Mutating a nanobody against a Streptomyces VOC family protein

The target is a VOC family protein from Streptomyces: MTILKTYARLWTDDLDHALPLLEQLTGEQPHLRLAFEKVGLAAIGDFLVIAGPAEERAKYGHASATVVVEDLDALQATLVAAEATITTPVTDGPTGRFLYARHADGAGVEYVEWNRQLVGRLIRA

The starting nanobody, numbered sequentially along its chain, is: QVQLQESGGGLVQAGGSLRLSCAASGTIVRPVTMGWYRQAPGKERELVAGINSDGSTNYADSVKGRFTISRDNAKNTVYLQMNSLKPEDTAVYYCAVALIYIRGSPPEPDYWGQGTQVTVSS

Here is the predicted structure of the unmutated complex.
């Protein structure tokens, strides 16, 4: 159940408004961009920026982090044994499979198992 | 689901011009990458031009200087201005969109249009 990457989530109305500062602070350009449902997302450094109209991006405000793991099924078993609640079950998404959990202490987190292409290009490149 | 509607194909004399357009509809999310591919008879489909949501562009060497890609993000529409057309440009041209961009990787389209025929006569 290895954690491969952790992103802190940020929310904005438009990626073009948020990205210039993050590029300056990290010294990097975004390594991953997504269009998903009604939001746009950009991963840069250890940030995941979620952009869209206020009502759309608010749907993602319950989770403060996105954590990429090697084995989502093993991670889910660990979370359940630790008394976390699975608030969104394992679901197919554009980067692989994901779930949302609320830890017993109240923390909300998205856990993602990236497909082999993304792992190969962004983790093990 | 994203739906792609192409227009602007047809028959043109060598040296002429055509403008292709393609509107993406369905989900209101702005596609990360939009582009044009072409496939001539007996050949593999090849990338002609792509444009990212930030406006950066990419062109096949065979069309650089003759073709210009642009996009209207408000309408989720991509355009391909084709000038100085040659008989070897004859192909079915496909609009494509990608919802994922990985830095350093070629785009991998998620949705394709039905294609529009471009024929350039000698």
């Amino acid at each position: 159940m290895t954690i491969l990457k952790t992103y802190a989530r940020l929310w904005t109305d438009d990626l073009d408004h948020a990205l210039p500062l993050l590029e300056q602070l990290t010294g990097e350009q975004p390594h991953l961009r997504l269009a998903f449902e009604k939001v746009g997302l950009a991963a840069i450094g250890d940030f995941l920026v979620i952009a869209g109209p206020a009502e759309e991006r608010a749907k993602y405000g319950h989770a403060s982090a996105t954590v990429v793991v090697e084995d989502l099924d093993a991670l889910q078993a660990t979370l359940v044994a630790a008394e976390a609640t699975i608030t969104t079950p394992v679901t197919d998404g554009p980067t692989g499979r994901f779930l949302y959990a609320r830890h017993a202490d109240g923390a909300g987190v998205e856990y993602v198992e990236w497909n082999r292409q993304l792992v190969g290009r962004l983790i093990r490149a | 689901q994203v739906q792609l509607q192409e227009s602007g194909g047809g028959l043109v004399q060598a040296g002429g011009s055509l403008r292709l357009s393609c509107a993406a509809s369905g989900t209101i999310v702005r596609p990360v990458t939009m582009g044009w591919y072409r496939q001539a008879p007996g050949k593999e489909r090849e990338l002609v031009a792509g444009i990212n949501s930030d406006g950066s562009t990419n062109y096949a060497d065979s069309v650089k200087g003759r073709f210009t890609i642009s996009r209207d993000n408000a309408k989720n529409t991509v355009y391909l201005q084709m000038n100085s057309l040659k008989p070897e440009d004859t192909a079915v041209y496909y609009c494509a969109v990608a919802l994922i961009y990985i830095r350093g990787s070629p785009p991998e389209p998620d949705y394709w249009g039905q294609g529009t025929q471009v024929t350039v006569s000698s």

Every structure and outcome described here is computed, and none is measured.

The first design puts methionine in place of Val32 in CDR1, and it is predicted to underperform the starting nanobody, which remains the incumbent. Valine rests against the target's Arg33, Leu34 and Ala35, whereas methionine reaches only Arg33. A compact side chain seems to fit this strand better.

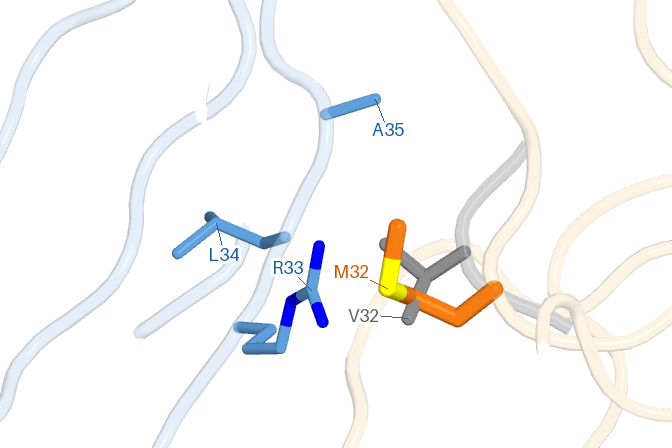
Methionine (orange) in place of Val32 (gray), with the target's Arg33, Leu34 and Ala35 (blue). Throughout, dashed lines are the polar contacts of just the one model drawn; the text follows the consensus of the predictions, so the two can differ.

Leucines in place of Asp54 in CDR2 and Pro106 in CDR3 give a far looser predicted hold than the incumbent's. Asp54 only grazes the target's Arg33, and Pro106 has no lasting contact. The variant cannot be placed reliably, so contacts do not explain the loss.

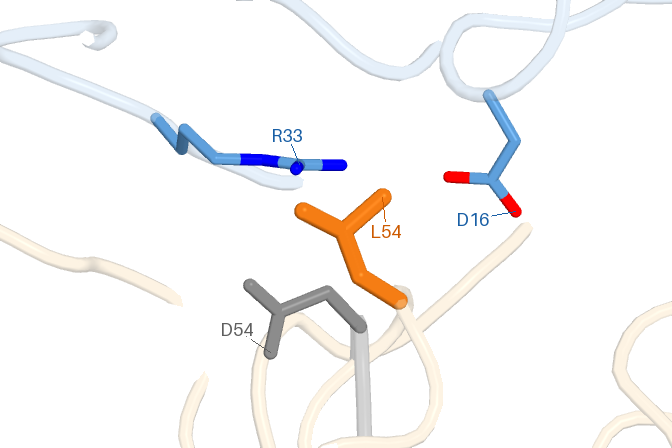
Leucine in place of Asp54, with the target's Asp16 and Arg33.

A design with phenylalanine in place of Leu99 and aspartate in place of Arg103, both in CDR3, is predicted to perform far worse than the incumbent. Leu99 lies against the target's Ala35, while Arg103 touches the target's Gln29 and His31 and hydrogen-bonds to the backbone of Pro30 and His31. No dependable arrangement emerges for the variant, and the two effects cannot be separated.

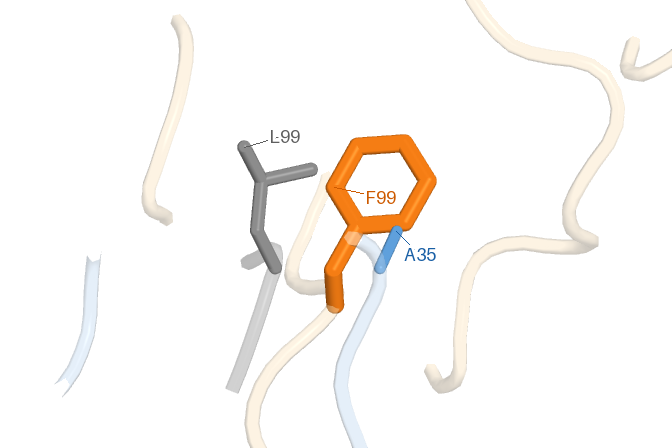
Phenylalanine in place of Leu99, with the target's Ala35.

With isoleucine in place of Leu99, the binder is predicted to match the incumbent, which stays. The backbone hydrogen bond to the target's Ala35 survives, although packing there is lost, as is that of the binder's Ser105 against the target's Arg121. The main chain may matter more than the side chain at position 99.

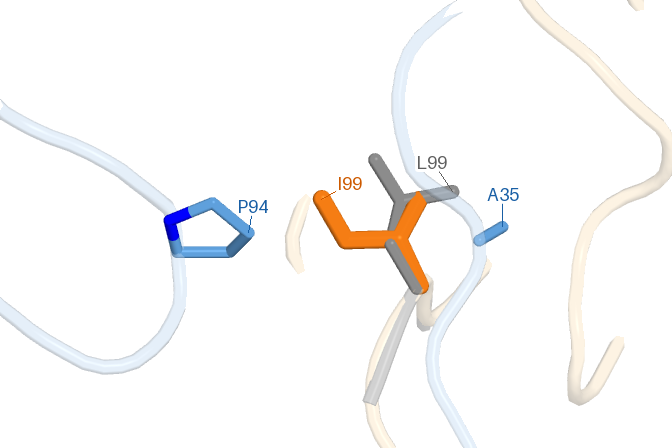
Isoleucine in place of Leu99, with the target's Ala35 and Pro94.

Glutamate in place of Leu99 leaves the modelled hold neither firmer nor looser, and it is not kept. Both contacts with the target's Ala35 persist despite the added charge. The binder's Arg30 also gains salt bridges to the target's Asp14 and Asp16, with no evident net benefit.

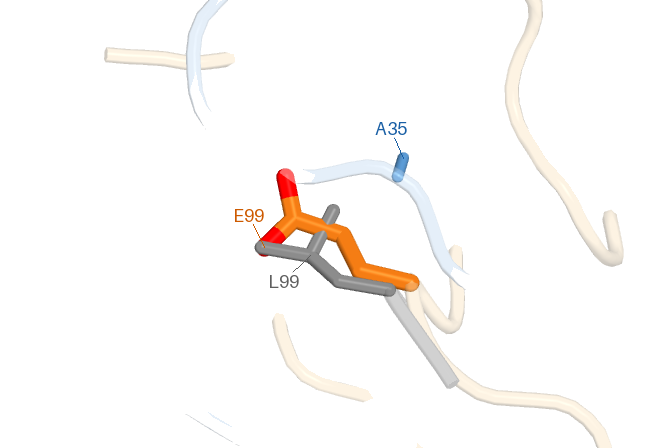
Glutamate in place of Leu99, with the target's Ala35.

A design with isoleucine in place of Val32 and phenylalanine in place of Leu99 is predicted to perform worse than the incumbent. Phenylalanine preserves both contacts with the target's Ala35, but isoleucine loses the target's Arg33, and the binder's Glu108 loses its hydrogen bond to the target's Gln117. A poorer fit at position 32 is plausible, though neither mutation is tested alone.

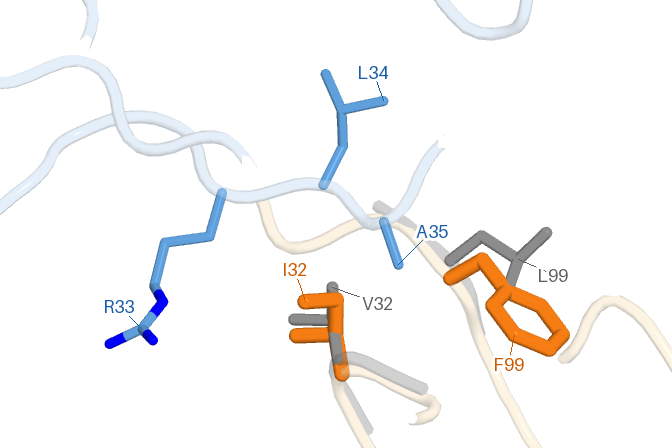
Isoleucine in place of Val32 and phenylalanine in place of Leu99, with the target's Arg33, Leu34 and Ala35.

With arginine in place of Leu99 and proline in place of Arg103, the binder is predicted to outperform the incumbent, and both mutations are carried forward. Arg99 keeps the backbone bond to the target's Ala35 and now leans on its Pro94, while the binder's Ile100 gains the target's Thr95. Pro103 still touches the target's His31 but, lacking a hydrogen-bond donor, gives up the old bonds. The binder's Ile102 also loses the target's Arg121 and Leu122. New packing or a stiffer CDR3 may outweigh these losses, but the credit belongs to the pair.

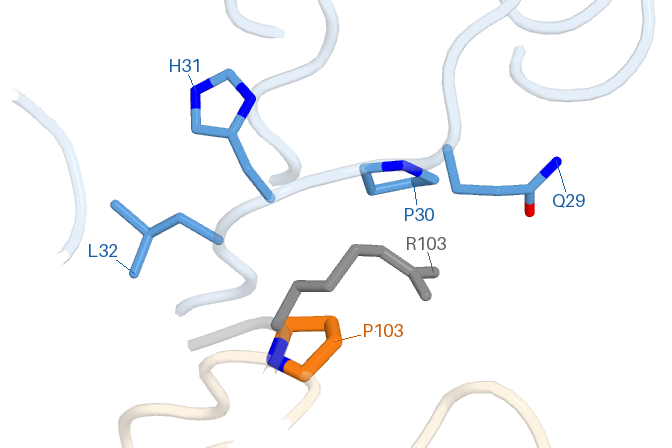
Proline in place of Arg103, with the target's Gln29, Pro30, His31 and Leu32.

Judged against this incumbent, phenylalanine in place of Tyr101 in CDR3 loosens the predicted hold. Both residues lie against the target's Arg33 and pair with its backbone. The hydroxyl appears to matter, although the contacts do not show why.

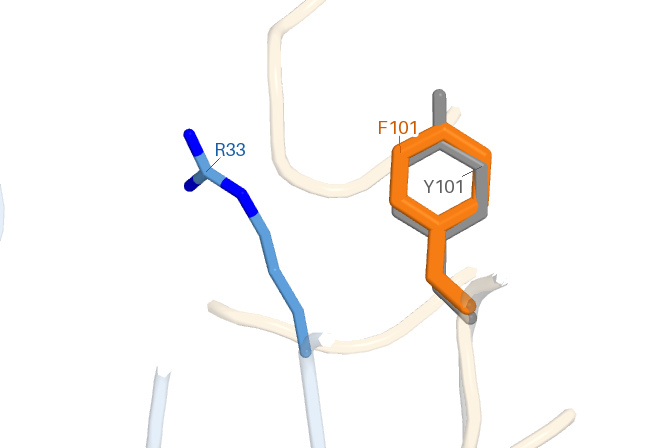
Phenylalanine in place of Tyr101, with the target's Arg33.

A design with tyrosine in place of Asp54 and leucine in place of Ile100 is predicted to perform far worse than the incumbent. Tyrosine meets the target's Asp16 and Arg33, hydrogen-bonding to the latter, while the binder's Tyr101 loses its packing on Arg33. Leucine keeps the target's Thr95 but trades Pro94 for the target's Leu32. Either mutation could be disturbing how CDR3 sits.

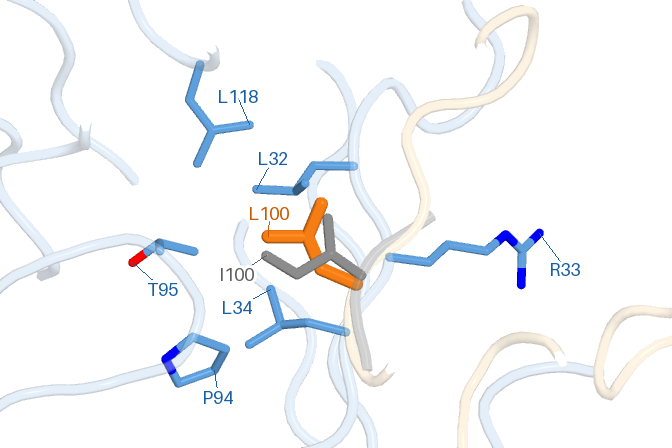
Leucine in place of Ile100, with the target's Leu32, Arg33, Leu34, Pro94, Thr95 and Leu118.

With phenylalanine in place of Asp54, the binder is expected to underperform the incumbent. The ring packs against the target's Arg33, which aspartate only brushes. The added contact may not repay the loss of a negative charge near that arginine.

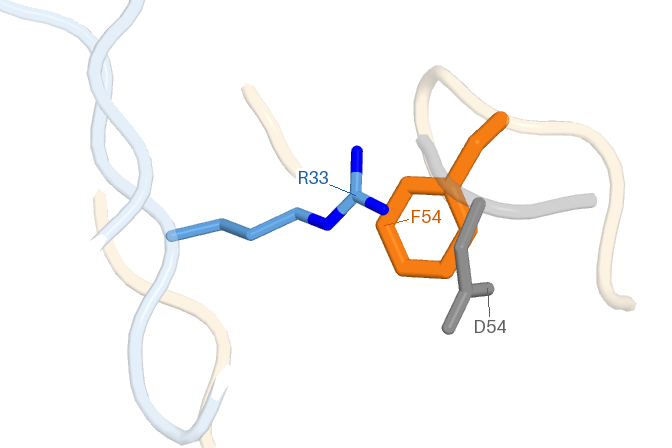
Phenylalanine in place of Asp54, with the target's Arg33.

Lysine in place of Asp54 makes the computed hold far looser. It forms a salt bridge with the target's Asp16 but brings positive charge close to the target's Arg33, and repulsion may dominate. The binder's Ser105 also stops packing against the target's Arg121.

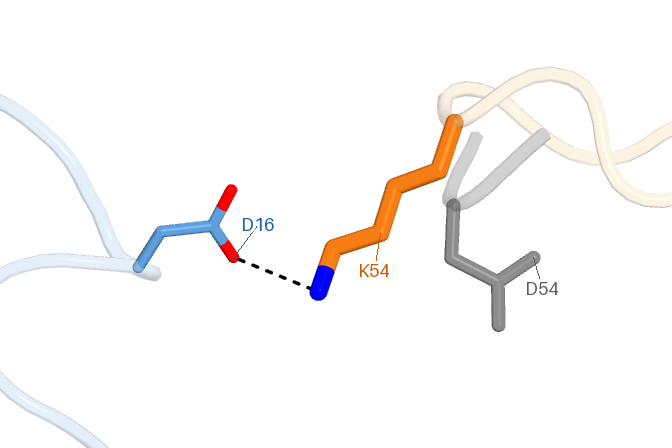
Lysine in place of Asp54, with the target's Asp16 and the old binder overlaid on the new pose.

The design with serine in place of Asp54 is predicted to fare far worse than the incumbent. Serine makes no persistent contact, and the binder's Ser105 again loses its packing on the target's Arg121. Since small, aromatic and basic replacements all fall short, aspartate's charge is probably what counts.

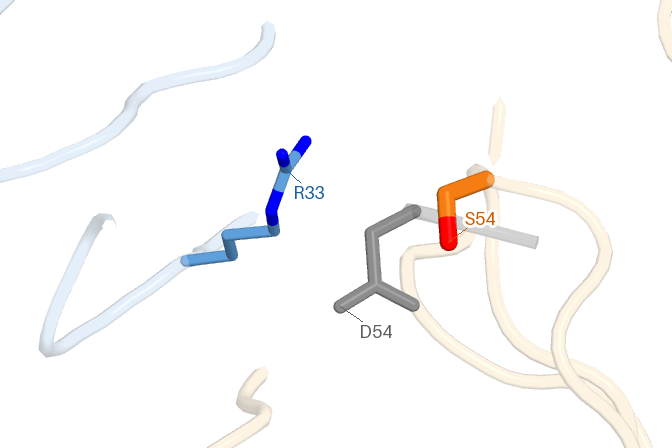
Serine in place of Asp54, with the target's Arg33.

With threonine in place of Ser105 in CDR3, the binder is predicted to match the incumbent, and serine stays. Threonine only skims the target's Arg121, where serine packs, but the binder's Ile102 regains that residue. The binder's Val29 also adds a backbone bond to the target's Glu37, so the changes may cancel.

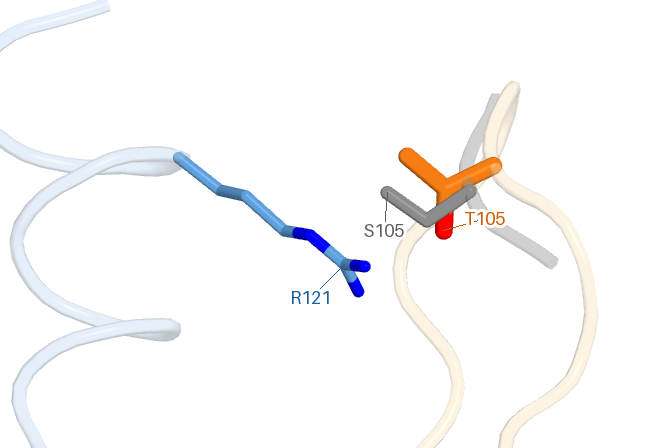
Threonine in place of Ser105, with the target's Arg121.

Phenylalanine in place of Pro31 in CDR1 gives a firmer predicted hold, and this design becomes the incumbent. Proline has no stable contact, whereas the aromatic ring covers the target's Lys38, Val39, Gly40 and Gly52. Glycines leave backbone exposed, which probably suits a flat ring. The binder's Ile28, Arg30 and Asp54 also engage the target's Lys38, Asp14 and Arg33, respectively, while its Val32 and Pro103 lose their packing.

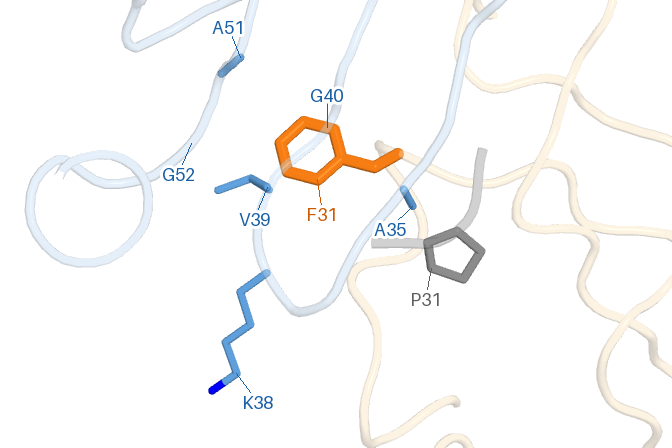
Phenylalanine in place of Pro31, with the target's Lys38, Val39, Gly40, Ala51 and Gly52 and the old binder overlaid on the new pose.

The design with glycine in place of Pro103 is predicted to perform far worse than the incumbent. Proline now hardly touches the target's Pro30 and His31, yet the glycine variant has no reliable placement. Glycine's flexibility may leave CDR3 less able to keep its shape.

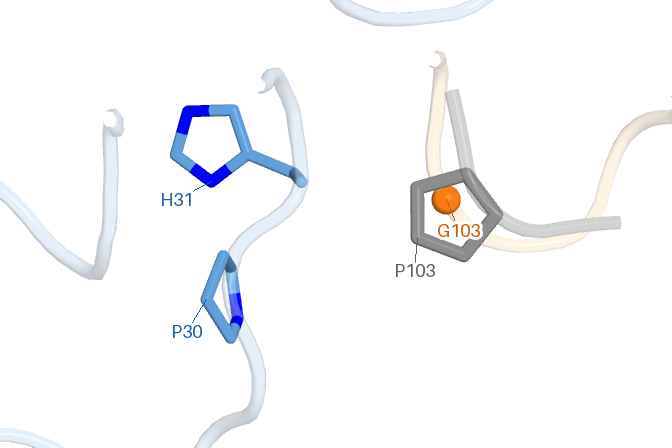
Glycine in place of Pro103, with the target's Pro30 and His31.

With aspartate in place of Ser53 in CDR2, the binder is predicted to underperform the incumbent. Either residue only grazes the target's Arg33. Some packing returns elsewhere, but the binder's Arg30 loses its salt bridge to the target's Asp14, and Phe31 loses the target's Val39 and Gly40. The cost may therefore lie in how CDR1 is seated.

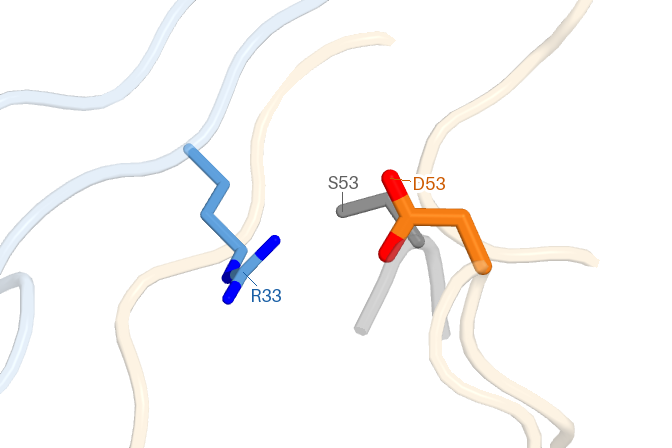
Aspartate in place of Ser53, with the target's Arg33.

Judged against the incumbent, leucine in place of Ile28 in CDR1 makes the predicted hold firmer, and it is kept. Leucine retains the target's Lys38 and adds its Pro53. The binder's Phe31 gains the target's Leu15, although Asp54 no longer packs against the target's Arg33. Moving the side-chain branch outward seems to fit these target loops better.

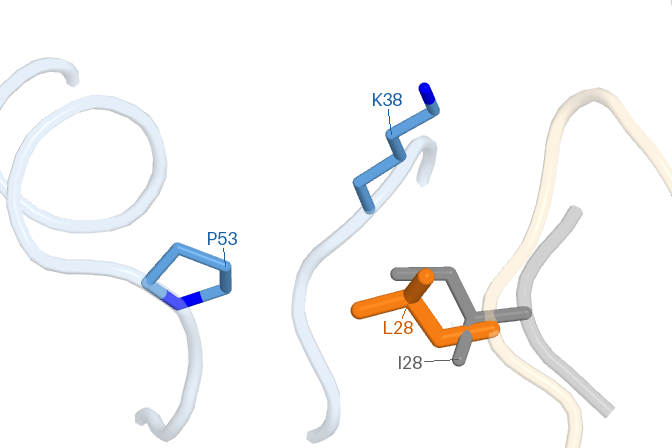
Leucine in place of Ile28, with the target's Lys38 and Pro53.

The best design carries Leu28, Phe31, Arg99 and Pro103. Its interface is modelled with confidence, and it is predicted to perform far better than the starting nanobody: QVQLQESGGGLVQAGGSLRLSCAASGTLVRFVTMGWYRQAPGKERELVAGINSDGSTNYADSVKGRFTISRDNAKNTVYLQMNSLKPEDTAVYYCAVARIYIPGSPPEPDYWGQGTQVTVSS

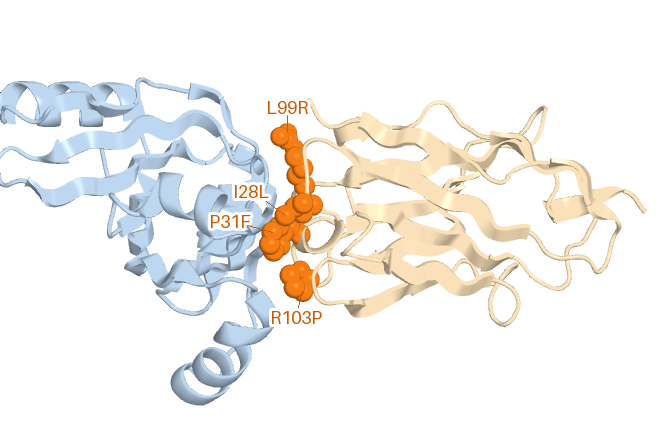
The final complex, with the target pale blue, the binder pale orange and the mutated side chains as orange spheres.

The predictions favor a binder that engages this target through both CDR1 and CDR3. In CDR1, they favor leucine at 28 against the target's Lys38 and Pro53, and an aromatic ring at 31 over the target's Leu15, Lys38 to Gly40, Ala51 and Gly52. Between them, the binder's Arg30 bonds to the target's Asp13 backbone and Asp14.

In CDR3, positions 99 and 101 pair with the backbone of the target's Ala35 and Arg33. Position 99 accepts varied side chains, with arginine favored in combination with proline at 103, while 101 prefers tyrosine to phenylalanine. The binder's nonpolar Ile100 and Ile102 cover the target's Pro94, Thr95 and Leu118, and its polar Ser105 and Glu108 hydrogen-bond to the target's Arg121 and Gln117.

The predictions argue against enlarging the binder's Val32, placing aspartate at 53, replacing Asp54 or putting glycine at 103. Asp54 and Pro103 make little direct contact, yet both appear worth keeping, probably for charge and loop shape, respectively.